# Fitting a nanobody to PqqD

How can a protein loop grip a surface that offers oily side chains, charged groups and the backbone of a strand, all close together? This is the problem posed by coenzyme PQQ synthesis protein D (PqqD) from Methylomonas methanica. The site combines a strand running from Val to Asp with neighboring helices, where leucines, alanines and aromatic rings lie among glutamates and a lysine.

Target sequence: MSRVYRLETPPVIVSDYNDEVVVYNILSTSVHLLDSFSFRLLLSANQSTGNNELIEDAERELKISFESAKEYVDNALIAFRKLGLLA

Starting binder, a 124-residue nanobody: QVQLVESGGSLVQPGGSLRLSCAASGRDFSLINMGWFRQAPGKEREFVAAITGRGDRTNYADSAKGRFTLSRDNTKNTVYLQMNSLKPDDTAVYYCAAAYGIIDLYRQDLYNYWGQGTQVTVSS

Computed backbone of the complex, before any changes:
């Protein structure tokens, strides 16, 4: 059974089921699909978690090198800003 | 940094088939979502198909559904676009693109790395 809930930051409605997370942006009325890690990354970035910590989390959880994790995080943050999900 | 090299573009007759390949550099290919876009002369670049890094989700433009199949081989760091029942309207330069993190794969502005393109021409 999926969980549906609302967040204030970012202002979204979330439908969370297994490894898939549907994110409805209340302000833009757009819908986005994220994997579970990318969704956690979105939440951490919105809680002002520093970039180094975000990268370390990616290294650990995805089991990848620092360089790959940095590339992942840098590109994900750019995309979140383009989608209006991160300031 | 990801580098992408497309291959397989050719001249084919209407009704024919063609397989495009896109080889990606790097070790963490399964983290990379891959898309195919195309641009016909005088038109804007448009979405064709995309596949998530784990290969568990694919998306196709309406013009591609039922005719094109996108697959990936993570042991060879390669994606394949099998194109069947080709029509003259499929004539375009086909571009491979790569993105991390997000699976809104139809939006070309979310892709950070692009290949050089491979020409597909469907003509008698």
């Amino acid at each position: 059974m999926s969980r549906v809930y609302r967040l204030e930051t970012p202002p979204v409605i979330v439908s969370d089921y297994n490894d898939e997370v549907v994110v409805y942006n209340i302000l833009s009325t757009s819908v986005h699909l994220l994997d579970s890690f990318s969704f956690r990354l979105l939440l951490s970035a919105n809680q002002s978690t520093g970039n180094n910590e975000l990268i370390e989390d990616a290294e650990r959880e995805l089991k990848i090198s620092f360089e790959s994790a940095k590339e992942y995080v840098d590109n994900a943050l750019i995309a979140f800003r383009k989608l209006g999900l991160l300031a | 940094q990801v580098q992408l090299v497309e291959s397989g573009g050719s001249l084919v007759q209407p009704g024919g088939s063609l397989r495009l390949s896109c080889a990606a550099s790097g070790r963490d290919f399964s983290l990379i979502n891959m898309g195919w876009f195309r641009q016909a002369p005088g038109k804007e670049r448009e979405f064709v198909a995309a596949i998530t890094g784990r290969g568990d989700r694919t998306n196709y433009a309406d013009s591609a559904k039922g005719r094109f199949t996108l697959s990936r081989d993570n042991t060879k760091n390669t994606v394949y676009l099998q194109m069947n029942s080709l029509k003259p309207d499929d004539t375009a330069v086909y571009y491979c693109a790569a993105a991390y993190g997000i699976i809104d794969l139809y939006r070309q502005d979310l892709y950070n790395y692009w290949g050089q393109g491979t020409q597909v021409t469907v003509s008698s």

Every structure and binding effect here, however plausible, is computed rather than measured. Numbering is sequential along each chain and follows no antibody scheme.

The binder engages mainly through its CDR3 loop, with help from CDR1 and CDR2. Each step makes one change to the template, the best design so far. All changes lie in CDR3 unless noted.

## Step 1: Ile103Val

Does Ile103Val help or harm binding?

Prediction: Neither, really. The shorter valine still rests against target Leu33 and Leu34, though the backbone hydrogen bond to Leu33 is gone. Keeping the hydrophobic contact may be enough. The template retains isoleucine.

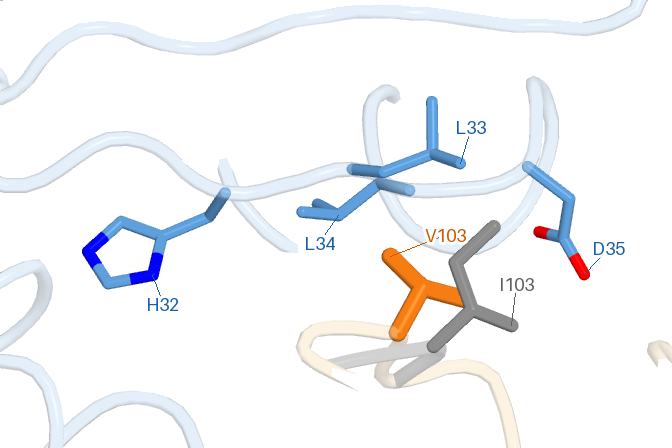
Ile103Val beside target His32, Leu33, Leu34 and Asp35, with the old side chain gray, the new one orange and the target blue. The close-ups each come from a single predicted structure, whose polar contacts are dashed; only those that persist from model to model count as bonds in the text.

## Step 2: Tyr113Gly

Does Tyr113Gly make the binder stick better?

Prediction: No, binding stays roughly where it was. Tyrosine hydrogen-bonds to target Glu71, while glycine makes no lasting contact. That bond apparently adds little, and the template stands.

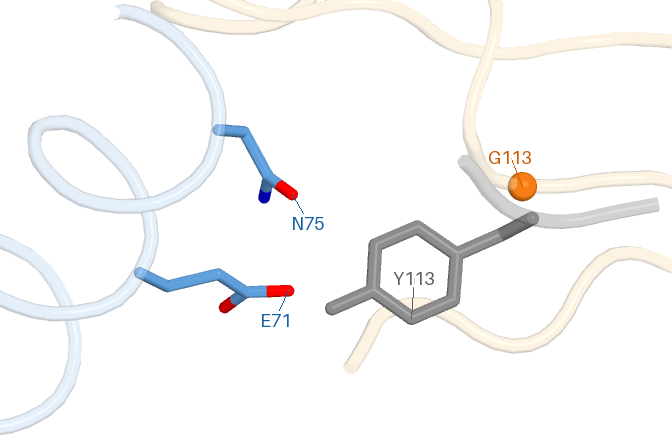
Tyr113Gly with target Glu71 and Asn75.

## Step 3: Gly101Lys

Does Gly101Lys bring about stronger binding than the template's?

Prediction: No, binding weakens. Glycine's backbone hydrogen-bonds to target Ser38. The lysine variant cannot be placed reliably on the target, so its contacts are unknown. A long, charged side chain may be hard to accommodate here. Glycine stays.

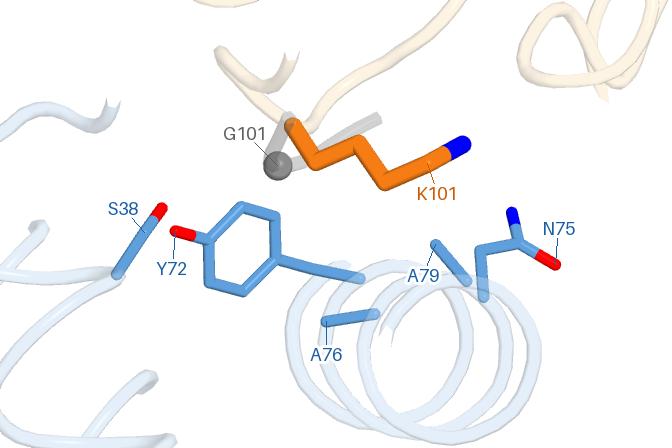
Gly101Lys with target Ser38, Tyr72, Asn75, Ala76 and Ala79.

## Step 4: Asn112Asp

Does Asn112Asp damage the interface?

Prediction: No, binding likely holds. Aspartate, similar in shape to asparagine, still touches target Asn75 but loses the hydrogen bond to it. The bond seems dispensable, and the template is unchanged.

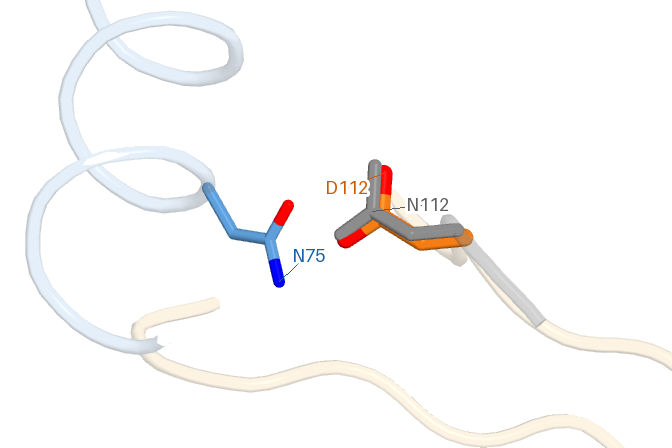
Asn112Asp next to target Asn75.

## Step 5: Asp28Thr

What is the verdict on Asp28Thr, in CDR1?

Prediction: Indifferent, with no real change in binding. Aspartate touches target Ile64 and hydrogen-bonds to Ser68, whereas threonine only leans on Ser68. Gains and losses elsewhere may cancel: binder Leu31 reaches target Tyr72, for example, while binder Asp109 loses its bond to target Lys82. Aspartate stays.

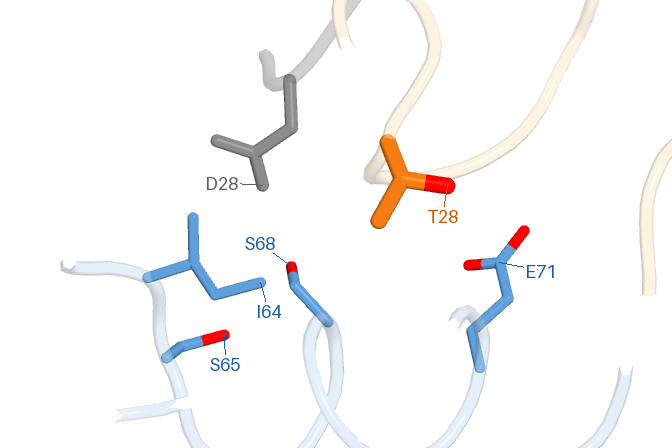
Asp28Thr with target Ile64, Ser65, Ser68 and Glu71.

## Step 6: Asp104Leu

Does the Asp104Leu variant gain or lose affinity?

Prediction: Neither; affinity is essentially unchanged. Aspartate hydrogen-bonds to target His32 and the backbone of Leu33, while leucine merely grazes Leu33. The contacts do not explain why this loss costs so little. The change is not kept.

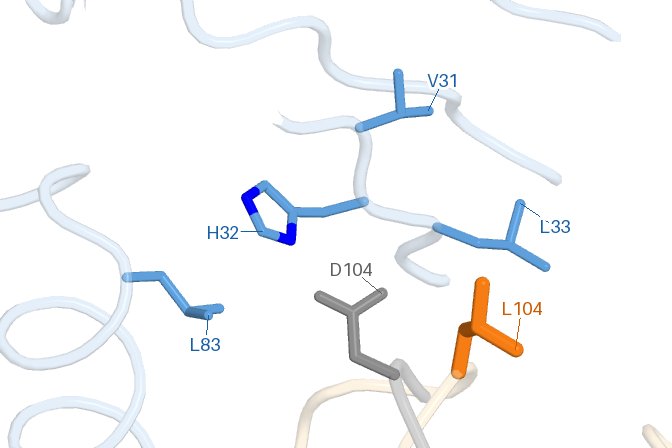
Asp104Leu with target Val31, His32, Leu33 and Leu83.

## Step 7: Tyr100Phe

Is Tyr100Phe a help or a hindrance?

Prediction: Neither, to speak of. Both rings lie against target Glu71, Tyr72 and Asn75, suggesting that the hydroxyl matters little in this template. Tyrosine stays.

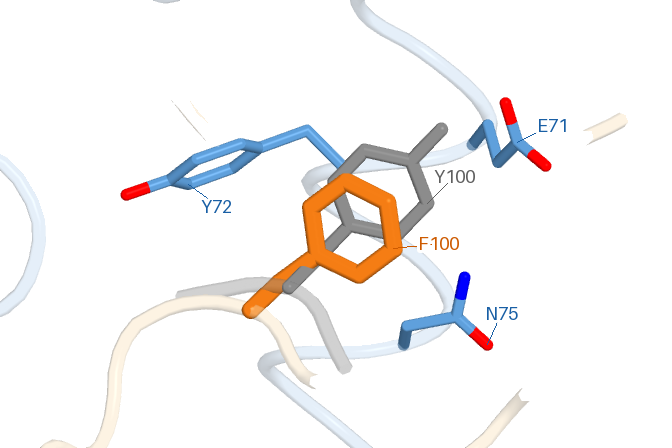
Tyr100Phe beside target Glu71, Tyr72 and Asn75.

## Step 8: Leu110Phe

Does Leu110Phe improve the binder's grip?

Prediction: No, binding stays about level. Phenylalanine covers the same target residues as leucine: Ala79, Lys82 and Leu83. Nearby, binder Ile102 gains a backbone bond to target Asp35 and binder Gly101 loses its bond to target Ser38, with no net benefit. Leucine remains.

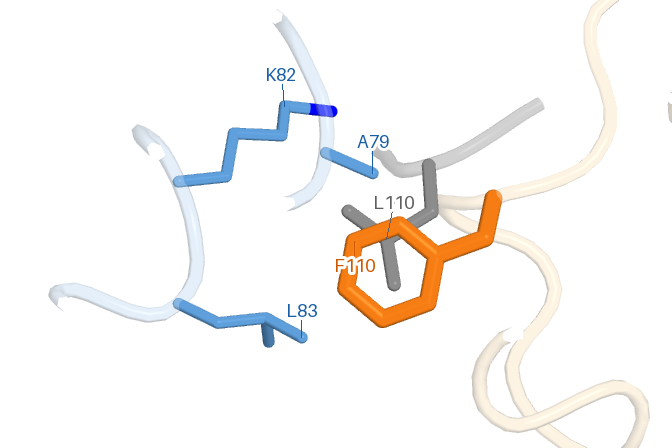
Leu110Phe with target Ala79, Lys82 and Leu83.

## Step 9: Tyr113Phe

Does Tyr113Phe yield stronger binding?

Prediction: No, binding matches the template's. Removing the hydroxyl removes the hydrogen bond to target Glu71, and the ring finds no stable partner. As with glycine, the loss is tolerated. The template stands.

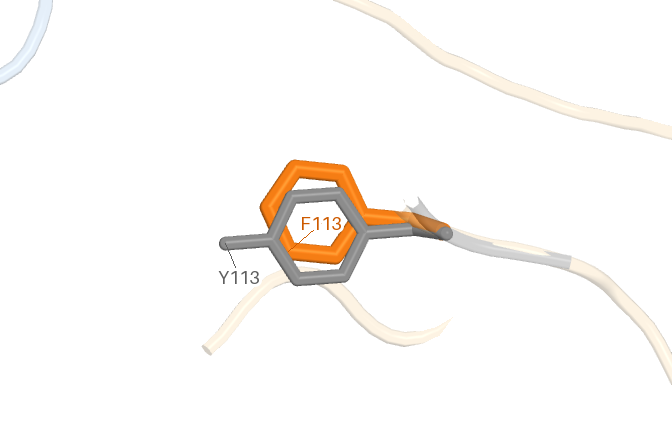
Tyr113Phe, with the old binder laid onto the new pose and no target residue near enough to draw.

## Step 10: Ile102Asn

Does Ile102Asn harm the interface?

Prediction: No, it likely benefits binding. Isoleucine sits among target Leu34, Ala79, Phe80 and Leu83. Asparagine instead lies against target Asp35, pairs backbone to backbone with it, and makes a backbone hydrogen bond to Ser38.

The neighbors adjust too. Binder Ile103 leaves target Leu33 and reaches Ala76 and Phe80, while binder Asp104 pairs with the backbone of target Leu33. A polar residue at 102 may let the loop align with the strand while Ile103 takes over the hydrophobic role. Asn102 joins the template.

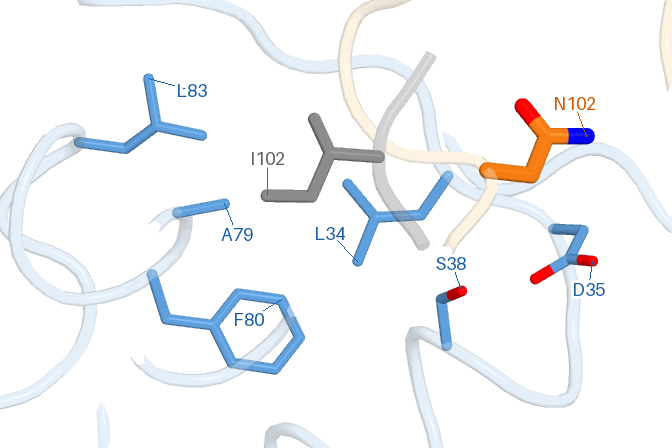
Ile102Asn with target Leu34, Asp35, Ser38, Ala79, Phe80 and Leu83.

## Step 11: Tyr106Val

How does Tyr106Val fare?

Prediction: Unfavorably, with weaker binding. In this template, tyrosine hydrogen-bonds to the backbone of target Val31. Valine, short and lacking a hydroxyl, makes no sustained contact, and binder Asn102 also loses its bond to target Ser38. Tyrosine may secure this end of the strand, and it stays.

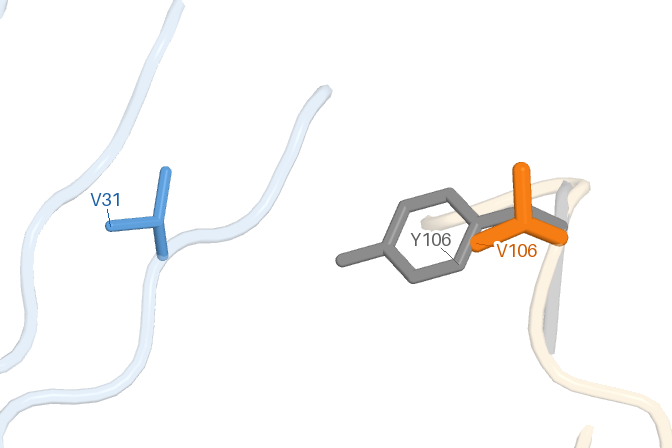
Tyr106Val near target Val31.

## Step 12: Tyr100Val

Does the Tyr100Val variant gain or lose affinity?

Prediction: It gains affinity. Valine keeps tyrosine's contacts with target Glu71 and Tyr72 but gives up the hydrogen bond that tyrosine now makes to Glu71. Binder Asn102 and Leu110 also lose contact with target Ser38 and Lys82, respectively. These losses do not explain the gain, though a compact side chain may sit more easily against the helix. Val100 is carried forward.

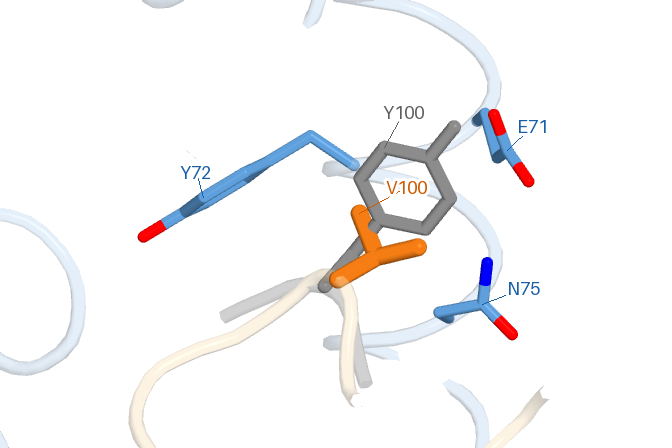
Tyr100Val beside target Glu71, Tyr72 and Asn75.

## Step 13: Gly101Thr

Does Gly101Thr help or harm binding?

Prediction: It helps. Glycine only brushes target Tyr72, whereas threonine nestles against Tyr72, Asn75 and Ala76. Binder Ile103 also reaches target Ser38, and binder Arg57 bonds to the backbone of target Asp19. Threonine plausibly fills a small gap that would not suit lysine, although lysine was tried in an earlier template. Thr101 is adopted.

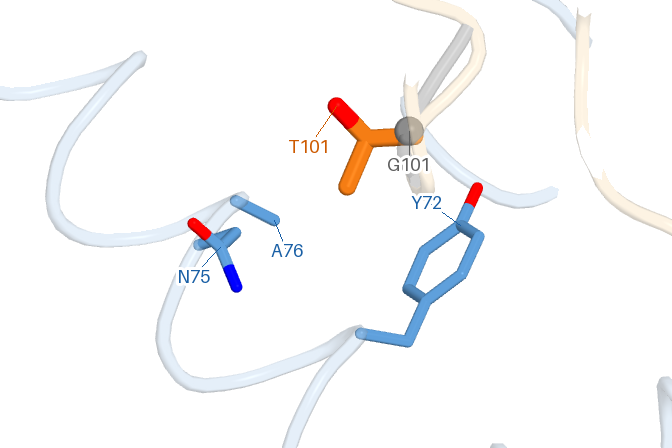
Gly101Thr with target Tyr72, Asn75 and Ala76.

## Step 14: Val100Tyr

Does Val100Tyr make the binder stick better?

Prediction: No, it makes binding worse. Valine now touches target Glu71 and Asn75, but the restored tyrosine touches only Glu71. The salt bridge from binder Asp109 to target Lys82 also disappears, which may outweigh separating the like charges of binder Asp56 and target Asp19. Valine stays.

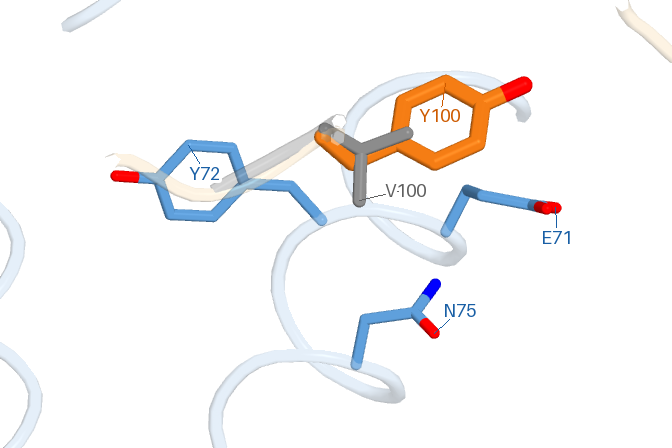
Val100Tyr with target Glu71, Tyr72 and Asn75.

## Step 15: Val100Phe

Does Val100Phe bring about stronger binding?

Prediction: No, binding weakens. Phenylalanine likewise keeps target Glu71 and loses Asn75. The two rings perform alike in the starting design and both trail valine here, which points to ring bulk rather than the hydroxyl. The template keeps valine.

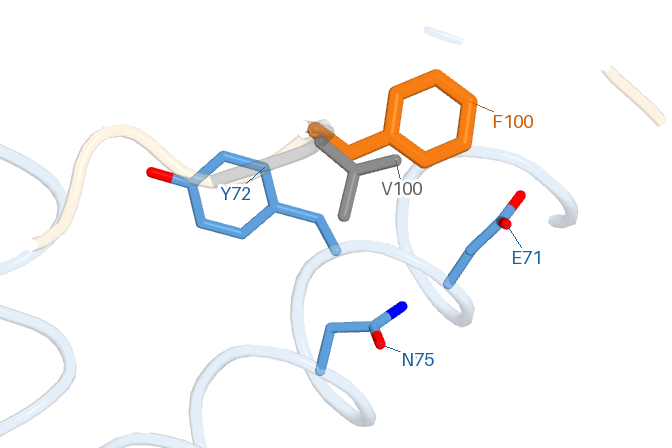
Val100Phe with target Glu71, Tyr72 and Asn75.

## Step 16: Asn102Phe

Does Asn102Phe damage the interface?

Prediction: Yes, binding likely suffers. Phenylalanine preserves the contact and backbone pairing with target Asp35 and adds contact with Leu33. However, binder Ile103 loses target Ser38, and binder Arg57 loses its bond to target Asp19. Backbone pairing alone seems insufficient, and a large hydrophobic group may unsettle its neighbors. Asparagine stays.

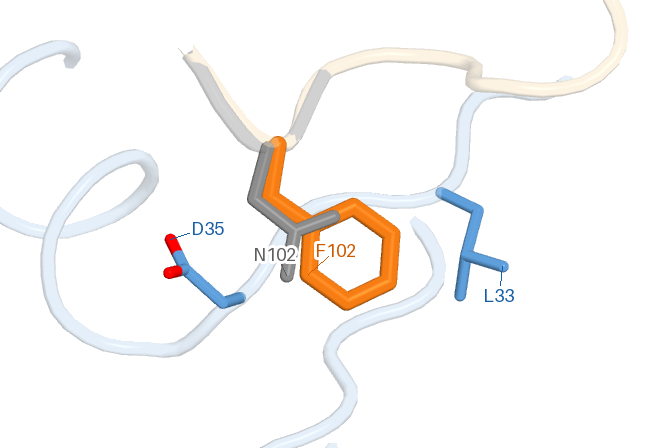
Asn102Phe beside target Leu33 and Asp35.

## Step 17: Arg107Phe

What is the verdict on Arg107Phe?

Prediction: Indifferent, with binding much the same. Both side chains rest against target Leu83, so nonpolar contact may matter more here than charge. Binder Arg54 gains contacts with target Leu62, while binder Arg57 and Asp109 lose hydrogen bonds to target Asp19 and Lys82, respectively. Arginine is retained.

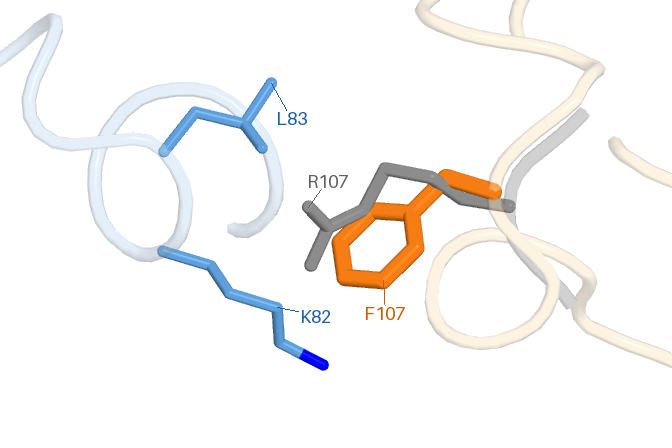
Arg107Phe with target Lys82 and Leu83.

## The resulting design

The best design carries Tyr100Val, Gly101Thr and Ile102Asn. It is predicted to bind far better than the starting nanobody, and its interface is modelled with confidence.

Final sequence: QVQLVESGGSLVQPGGSLRLSCAASGRDFSLINMGWFRQAPGKEREFVAAITGRGDRTNYADSAKGRFTLSRDNTKNTVYLQMNSLKPDDTAVYYCAAAVTNIDLYRQDLYNYWGQGTQVTVSS

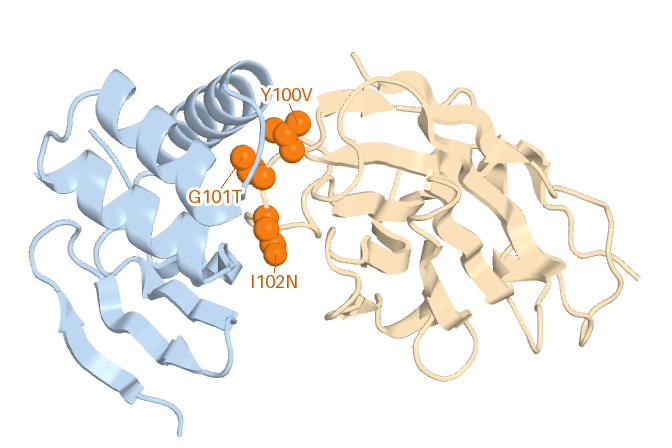
The whole final complex, with the target pale blue, the binder pale orange and the side chains that differ from the start as orange spheres.

## What this target wants

The predictions favor a CDR3 that fits closely against the helix while pairing with the strand. On the helix side, they favor compact, branched side chains: binder Val100 against target Glu71 and Asn75, and binder Thr101 against target Tyr72, Asn75 and Ala76.

On the strand side, they favor a small polar residue at binder position 102, with asparagine alongside target Asp35. Binder Ile103 supplies the hydrophobic center, touching target Leu34, Ala76, Ala79 and Phe80. Binder Tyr106 reaches the backbone of target Val31, a bond that appears worth preserving.

Binder positions 28, 104, 107, 110, 112 and 113 tolerate the replacements tried, even where hydrogen bonds vanish, so a visible contact is not always an important one. The predictions argue against aromatic rings at 100 in the remodelled loop, lysine at 101, bulky hydrophobic residues at 102, and shrinking Tyr106 to valine.